# A nanobody against bacterial cytochrome c oxidase subunit II

The nanobody covered a surface of bacterial cytochrome c oxidase subunit II built from strands and neighbouring loops, where hydrophobic side chains lay among histidines, aspartates and an arginine. The structures and binding effects described here are a model's predictions, plausible but never measured.

Target: MKRRAFLALLVASAAWADEPAPRVIPISARKFEFSPAELELKLGEPVVLELTTEDVHMGFDAPALGLHADILPGRVARVPFTPDKPGSFEFACDVFCGSGHEEMSGVIKVRS

Starting nanobody: EVQLVESGGGLVQAGGSLRLSCVASGILDDDNIIAWYRQPPGNERDWVATIFDSESFYADSVKGRFTVSRDNAKNTLYLQMNSLEPEDTATYYCWDTDSRIWGQGTLVTVSS

A model of the two together, with the target as the first chain:
């Protein structure tokens, strides 16, 4: 009786007890693009966007998702979020970074 | 409406120093993000420096020579420019990330 309970509890605990670490998604910004420029997420999937810039002060703005960050050289901007609605949501650089600034965008796709 | 007024520009010999000021309407605190930009003659505006939170960030071309600071009691951002080079010749602007409003600029000319 005592020996069977230990094995079953260990297996069950490993399967569900850990809070999953959020998926870390690195996004690199440079003049004048995000890389990657397209993300695919699942509804309810906790993520952390790790934003960096290769050259100048840049921005990240996804207003339909309520996300915003400034991206400074030598600093990683971390934006945790969990998508709560399905769809396609544009993000863009909202800090002036030069003549290609207005074309600097991407999309977050959230599937059910 | 936010208004930004730069001052302190002028003619200086290479190796010299200048301090620029940017006075903002309203109250500055550590949460405000105001950046310095410069526009060399015939070129686009380039990012120079940002103060964000309690940290300062610089373009590679000015690191070690320029220092950004602020005085919240005076609603003023400063750019201390040392070891000036002819390549630093530009109109210098401050820019508020929230309102996306530029000042009118202050001209800095560095003679060789």
């Amino acid at each position: 009786m005592k020996r069977r309970a230990f094995l079953a509890l260990l297996v069950a605990s490993a399967a569900w007890a850990d809070e999953p670490a959020p998926r870390v998604i690195p996004i690199s910004a440079r003049k004048f693009e995000f890389s990657p420029a397209e993300l695919e997420l699942k509804l309810g999937e906790p993520v952390v966007l790790e934003l960096t810039t290769e050259d100048v002060h840049m921005g990240f703005d996804a207003p339909a998702l309520g996300l915003h960050a400034d991206i400074l050289p030598g600093r990683v901007a971390r934006v945790p979020f969990t998508p709560d609605k399905p769809g396609s949501f544009e993000f863009a650089c909202d800090v002036f970074c030069g003549s290609g600034h207005e074309e600097m965008s991407g999309v977050i796709k959230v599937r059910s | 409406e936010v208004q930004l007024v730069e001052s302190g520009g002028g003619l200086v010999q290479a190796g010299g120093s200048l301090r620029l000021s940017c006075v903002a309407s309203g109250i500055l605190d550590d949460d405000n993000i105001i950046a310095w930009y410069r526009q060399p003659p015939g070129n686009e505006r380039d990012w120079v420096a940002t103060i964000f939170d309690s940290e300062s960030f610089y373009a590679d071309s000015v690191k070690g020579r320029f220092t950004v600071s602020r005085d919240n009691a005076k609603n003023t951002l400063y750019l201390q420019m040392n070891s000036l080079e002819p390549e630093d010749t530009a109109t210098y602007y401050c820019w508020d990330t929230d309102s996306r409003i530029w000042g009118q600029g202050t001209l800095v000319t560095v003679s060789s």

Residues are numbered sequentially along each chain, not by an antibody scheme. Each mutant was made from, and compared with, the incumbent, the best design up to that point.

At the start, the binder's I33 in CDR1 rested on the target's D70, while its CDR2 met the target's H57, L72 and R75. Binder W95 in CDR3 and several framework residues covered the target's V56, P73, V95, F96 and S99.

## The area around the target's D70

I33→V in CDR1 with F57→L in CDR2 was predicted to weaken binding greatly. The binder's I33 had lain against the target's D70, and its F57 against the target's L72 and R75. The mutant could not be placed reliably, so its contacts were unknown and neither change could be singled out.

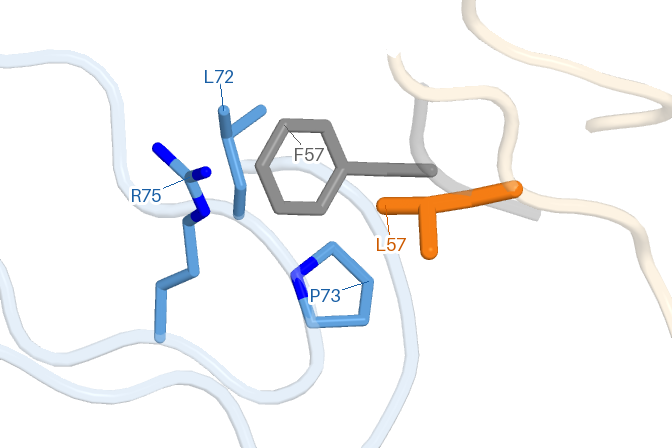
F57→L near the target's L72, P73 and R75, with the old side chain gray, the new one orange and target residues blue. Only one of the repeated predictions is pictured each time, with dashes for its possible hydrogen bonds; a bond that most other predictions lack is treated as absent in the text.

T97→R in CDR3 was predicted to strengthen binding greatly, and became the incumbent. Threonine had only grazed the target's H57 and D70. Arginine lay against the target's D70 and V95, formed salt bridges with its D70 and D94, and hydrogen-bonded to the D94 backbone. The binder's E44 also gained contact with the target's G98. A long, positive side chain apparently suited the space between these aspartates.

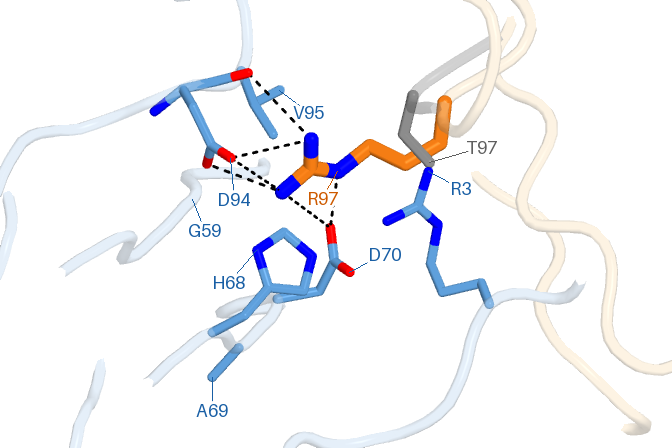
T97→R with the target's H68, D70, D94 and V95.

With R97 in place, I33→R was predicted to weaken binding. Isoleucine's contact with the target's D70 disappeared, and the new arginine found no lasting partner, perhaps because R97 already engaged that charge. Binder F52, D53 and R97 picked up contacts with the target's D70, R75 and H68, respectively, evidently without making up the loss.

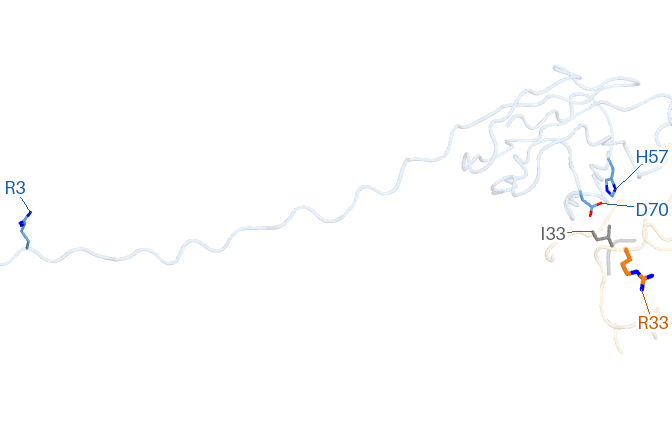
I33→R with the target's R3, H57 and D70.

For I33→Q with D98→S in CDR3, the prediction was weaker binding. Glutamine gave up the contact with the target's D70, and the same neighbouring contacts appeared as with R33. Position 98 had no stable partner before or after, which pointed toward position 33 without isolating it.

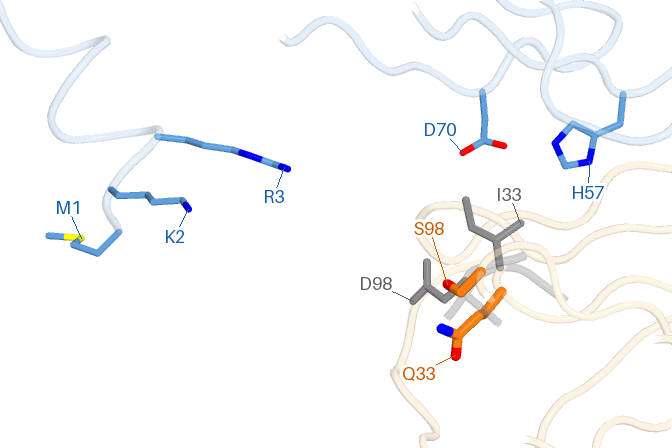
I33→Q and D98→S with the target's K2, R3, H57 and D70.

R97→N was predicted to weaken binding sharply. The shorter, neutral asparagine hydrogen-bonded to the target's D70 but lost arginine's salt bridges and its reach to D94 and V95. The binder's W95 and E44 also came away from the target's V95 and G98. A hydrogen bond seemed a poor substitute for charge and length.

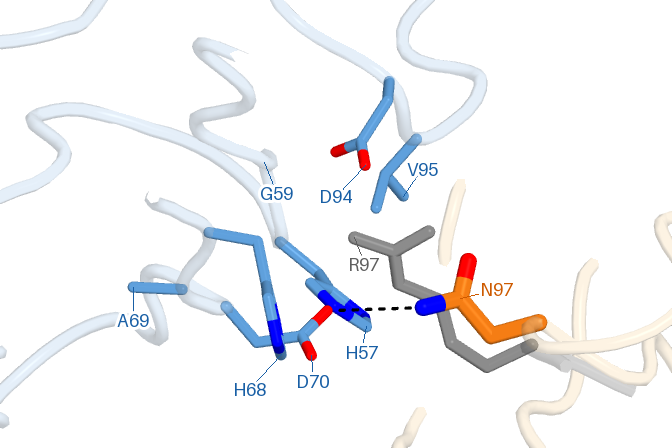
R97→N with the target's H57, D70, D94 and V95.

D31→Y with I33→Q, both in CDR1, brought a large predicted weakening of binding. Tyrosine lost the salt bridge from binder D31 to the target's K2. Glutamine this time hydrogen-bonded to the target's H57 and D70, and R97 to its H68, but these polar contacts apparently did not compensate for what the paired changes removed.

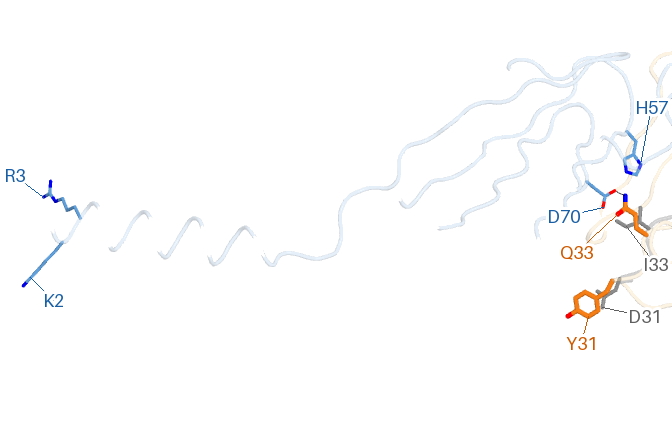
D31→Y and I33→Q with the target's K2, R3, H57 and D70.

## The CDR loops and the target's L72, R75 and D70

F57→Y with D98→L left predicted binding essentially unchanged, and the incumbent stayed. Tyrosine kept an aromatic ring against the target's L72 and R75, as phenylalanine had. Position 98 remained unengaged, and the binder's R100 settled against the target's D94 without evident benefit.

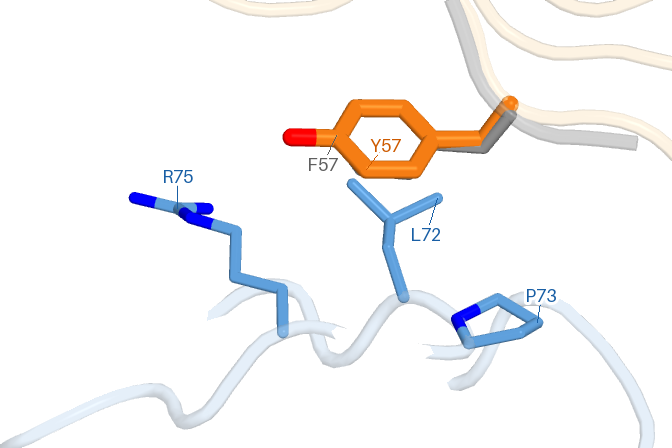
F57→Y with the target's L72, P73 and R75.

D29→E in CDR1 with I33→V also made no clear difference to predicted binding, and was not kept. Neither acid at position 29 engaged the target, while valine only brushed the target's H57 and D70. This tolerance of valine cast suspicion on F57→L in the first mutant, although that design had lacked R97.

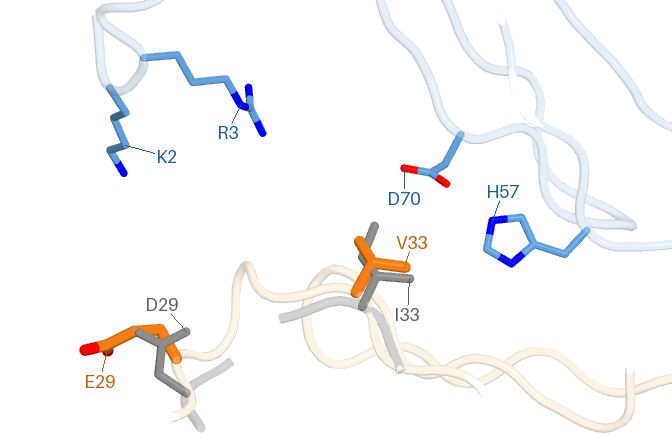
D29→E and I33→V with the target's K2, R3, H57 and D70.

On its own, I33→Q was predicted to weaken binding greatly. Glutamine kept only a marginal contact with the target's D70, although binder F52 gained contact with that residue and binder D53 paired with the target's R75. Since valine had been tolerated with little contact, hydrophobic character probably mattered more here than closeness to D70. The contacts did not explain the milder loss alongside D98→S.

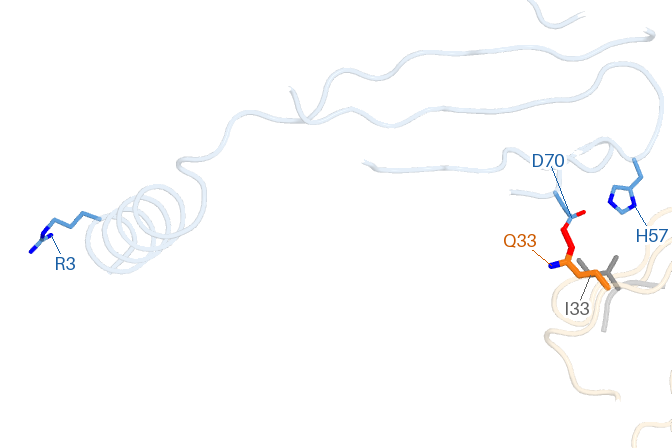
I33→Q with the target's R3, H57 and D70.

Binding was predicted to weaken greatly with F57→M. Methionine still met the target's L72 but lost R75, while binder R97 gained a hydrogen bond to the target's H68. A flat ring, which can lie along an arginine side chain, probably bridged L72 and R75 better than a flexible aliphatic chain.

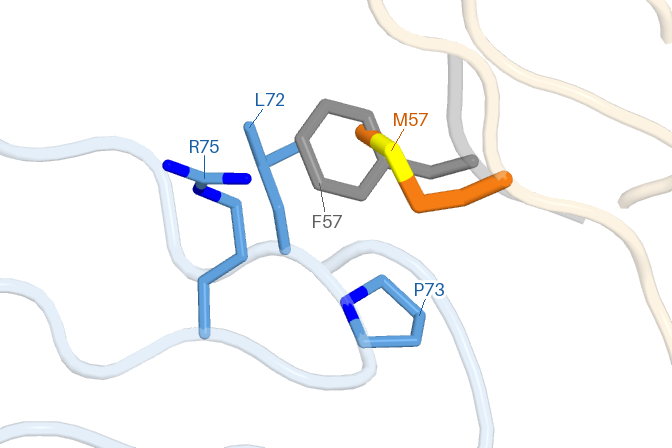
F57→M with the target's L72, P73 and R75.

R97→Y was predicted to weaken binding severely. No dependable complex emerged, so tyrosine's contacts could not be read. It lacked the charge with which arginine had paired with the target's D70 and D94, and its rigid ring may also have fitted poorly.

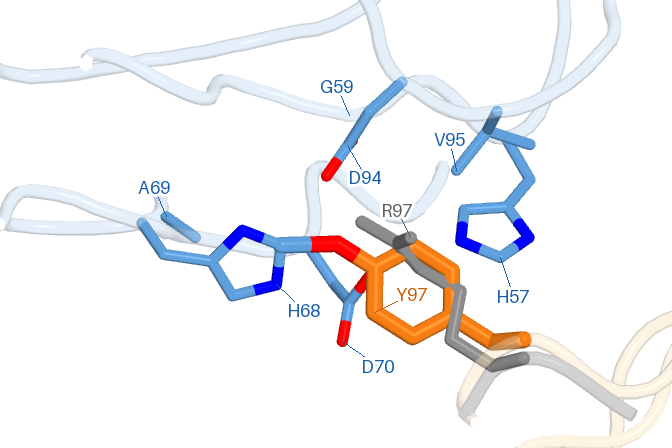
R97→Y with the target's H57, D70, D94 and V95.

D29→H had no appreciable effect on predicted binding, so D29 stayed. Like aspartate and glutamate, histidine made no persistent contact, suggesting that this CDR1 position lay outside the working interface.

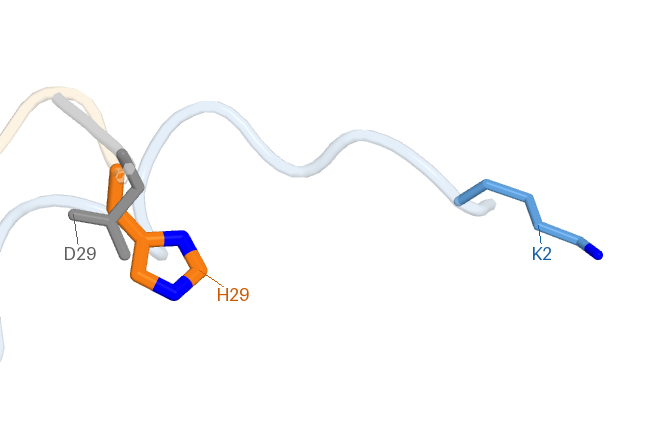
D29→H with the target's K2.

## The target's H57 and its surroundings

T50→S with E55→D, both in CDR2, was predicted to weaken binding. Serine preserved the hydrogen bond to the target's H57 but, lacking threonine's methyl group, no longer fitted snugly against H57 and L72. Either acid at binder position 55 only skimmed the target's R75. The lost packing was the likelier cause, though it was not tested alone.

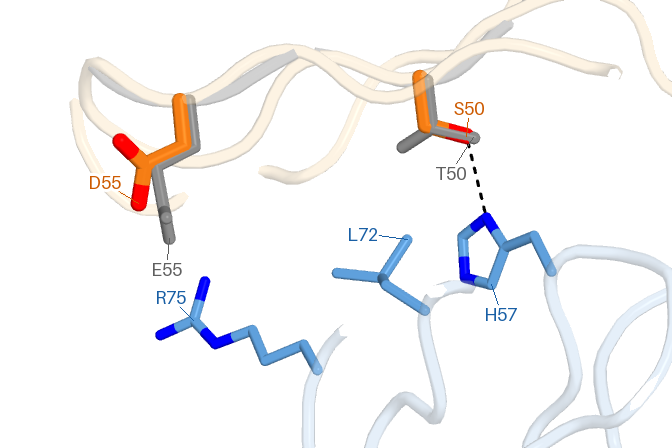
T50→S and E55→D with the target's H57, L72 and R75.

With D31→G and I33→L, predicted binding stayed about level, and the incumbent was retained. Leucine sat against the target's H57 and D70, again consistent with an aliphatic preference at position 33. Glycine gave up the salt bridge to the target's K2, which therefore looked dispensable, at least alongside L33.

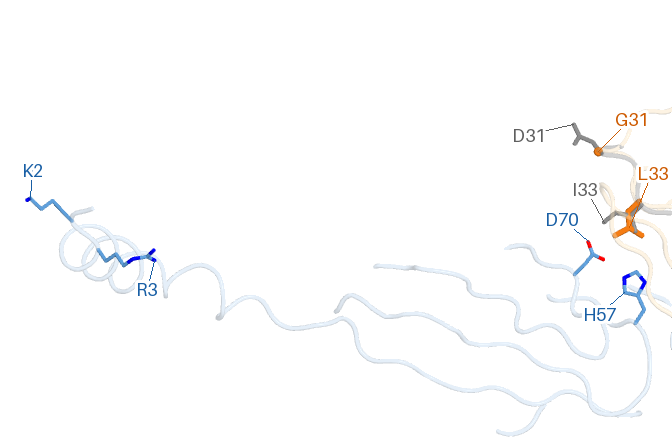
D31→G and I33→L with the target's K2, R3, H57 and D70.

T50→E with D98→L was predicted to weaken binding greatly, and the mutant had no reliable placement on the target. Since D98→L had been tolerated alongside F57→Y, glutamate was the main suspect. It probably put too long and charged a side chain where threonine had nestled against the target's H57 and L72.

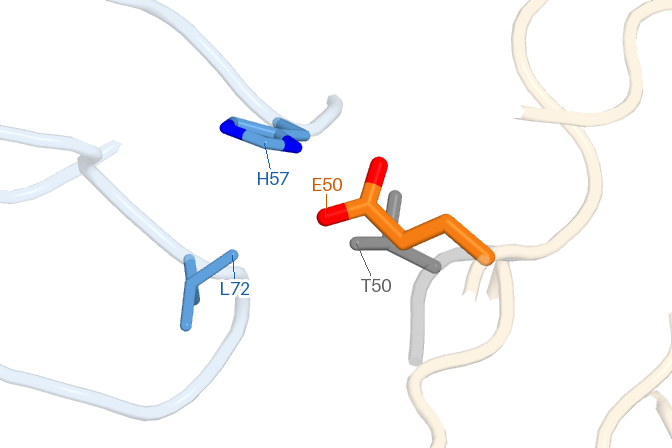
T50→E with the target's H57 and L72.

F52→D in CDR2 with R100→D in CDR3 was predicted to strengthen binding, and became the incumbent. Aspartate 52 replaced phenylalanine's packing against the target's R75 with a salt bridge. Position 100 went from grazing the target's D94 to having no lasting contact, and the binder's Y37 lost its hydrogen bond to the backbone of the target's F96. The new charge pair was a plausible source of the gain, but neither change was tried separately.

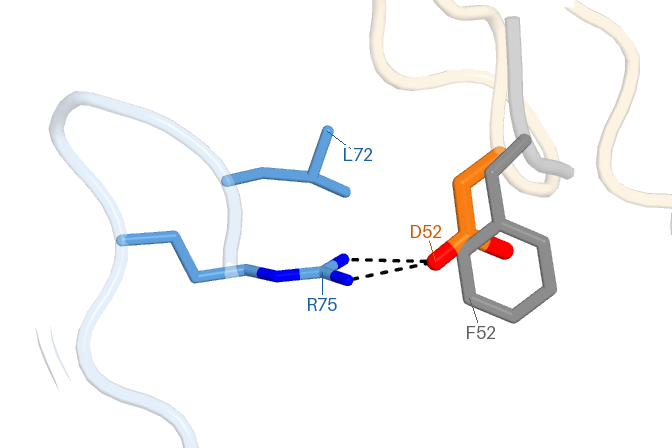
F52→D with the target's L72 and R75.

## The complex

The best design carried F52→D, T97→R and R100→D. Its interface was modelled with confidence, and it was predicted to bind far more strongly than the starting nanobody.

Final nanobody: EVQLVESGGGLVQAGGSLRLSCVASGILDDDNIIAWYRQPPGNERDWVATIDDSESFYADSVKGRFTVSRDNAKNTLYLQMNSLEPEDTATYYCWDRDSDIWGQGTLVTVSS

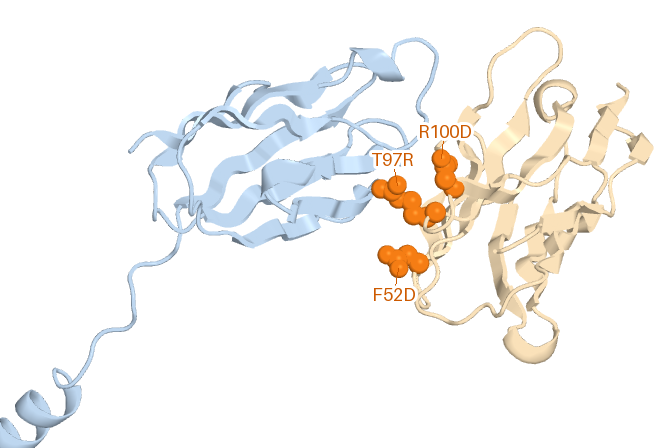
The final complex, with the target pale blue, the binder pale orange and side chains differing from the start as orange spheres.

## What this target wants

Above all, the predictions favored arginine at binder position 97, reaching the target's D70 and D94. They also favored an aliphatic residue at 33 beside D70, threonine at 50 against H57 and L72, and an aromatic ring at 57 across L72 and R75. In the final model, binder D52 and E55 paired with the target's R75, although D52 was only tested together with D100.

The remaining contacts were never varied: binder W47 covered the target's V56, H57 and P73, W95 met its V95, R45 its F96, and E44 its G98 and S99.

The predictions disfavored neutral replacements for R97, glutamine or arginine at 33, and loss of the ring at 57, and probably serine or glutamate at 50. Positions 29 and 98 appeared to offer little either way.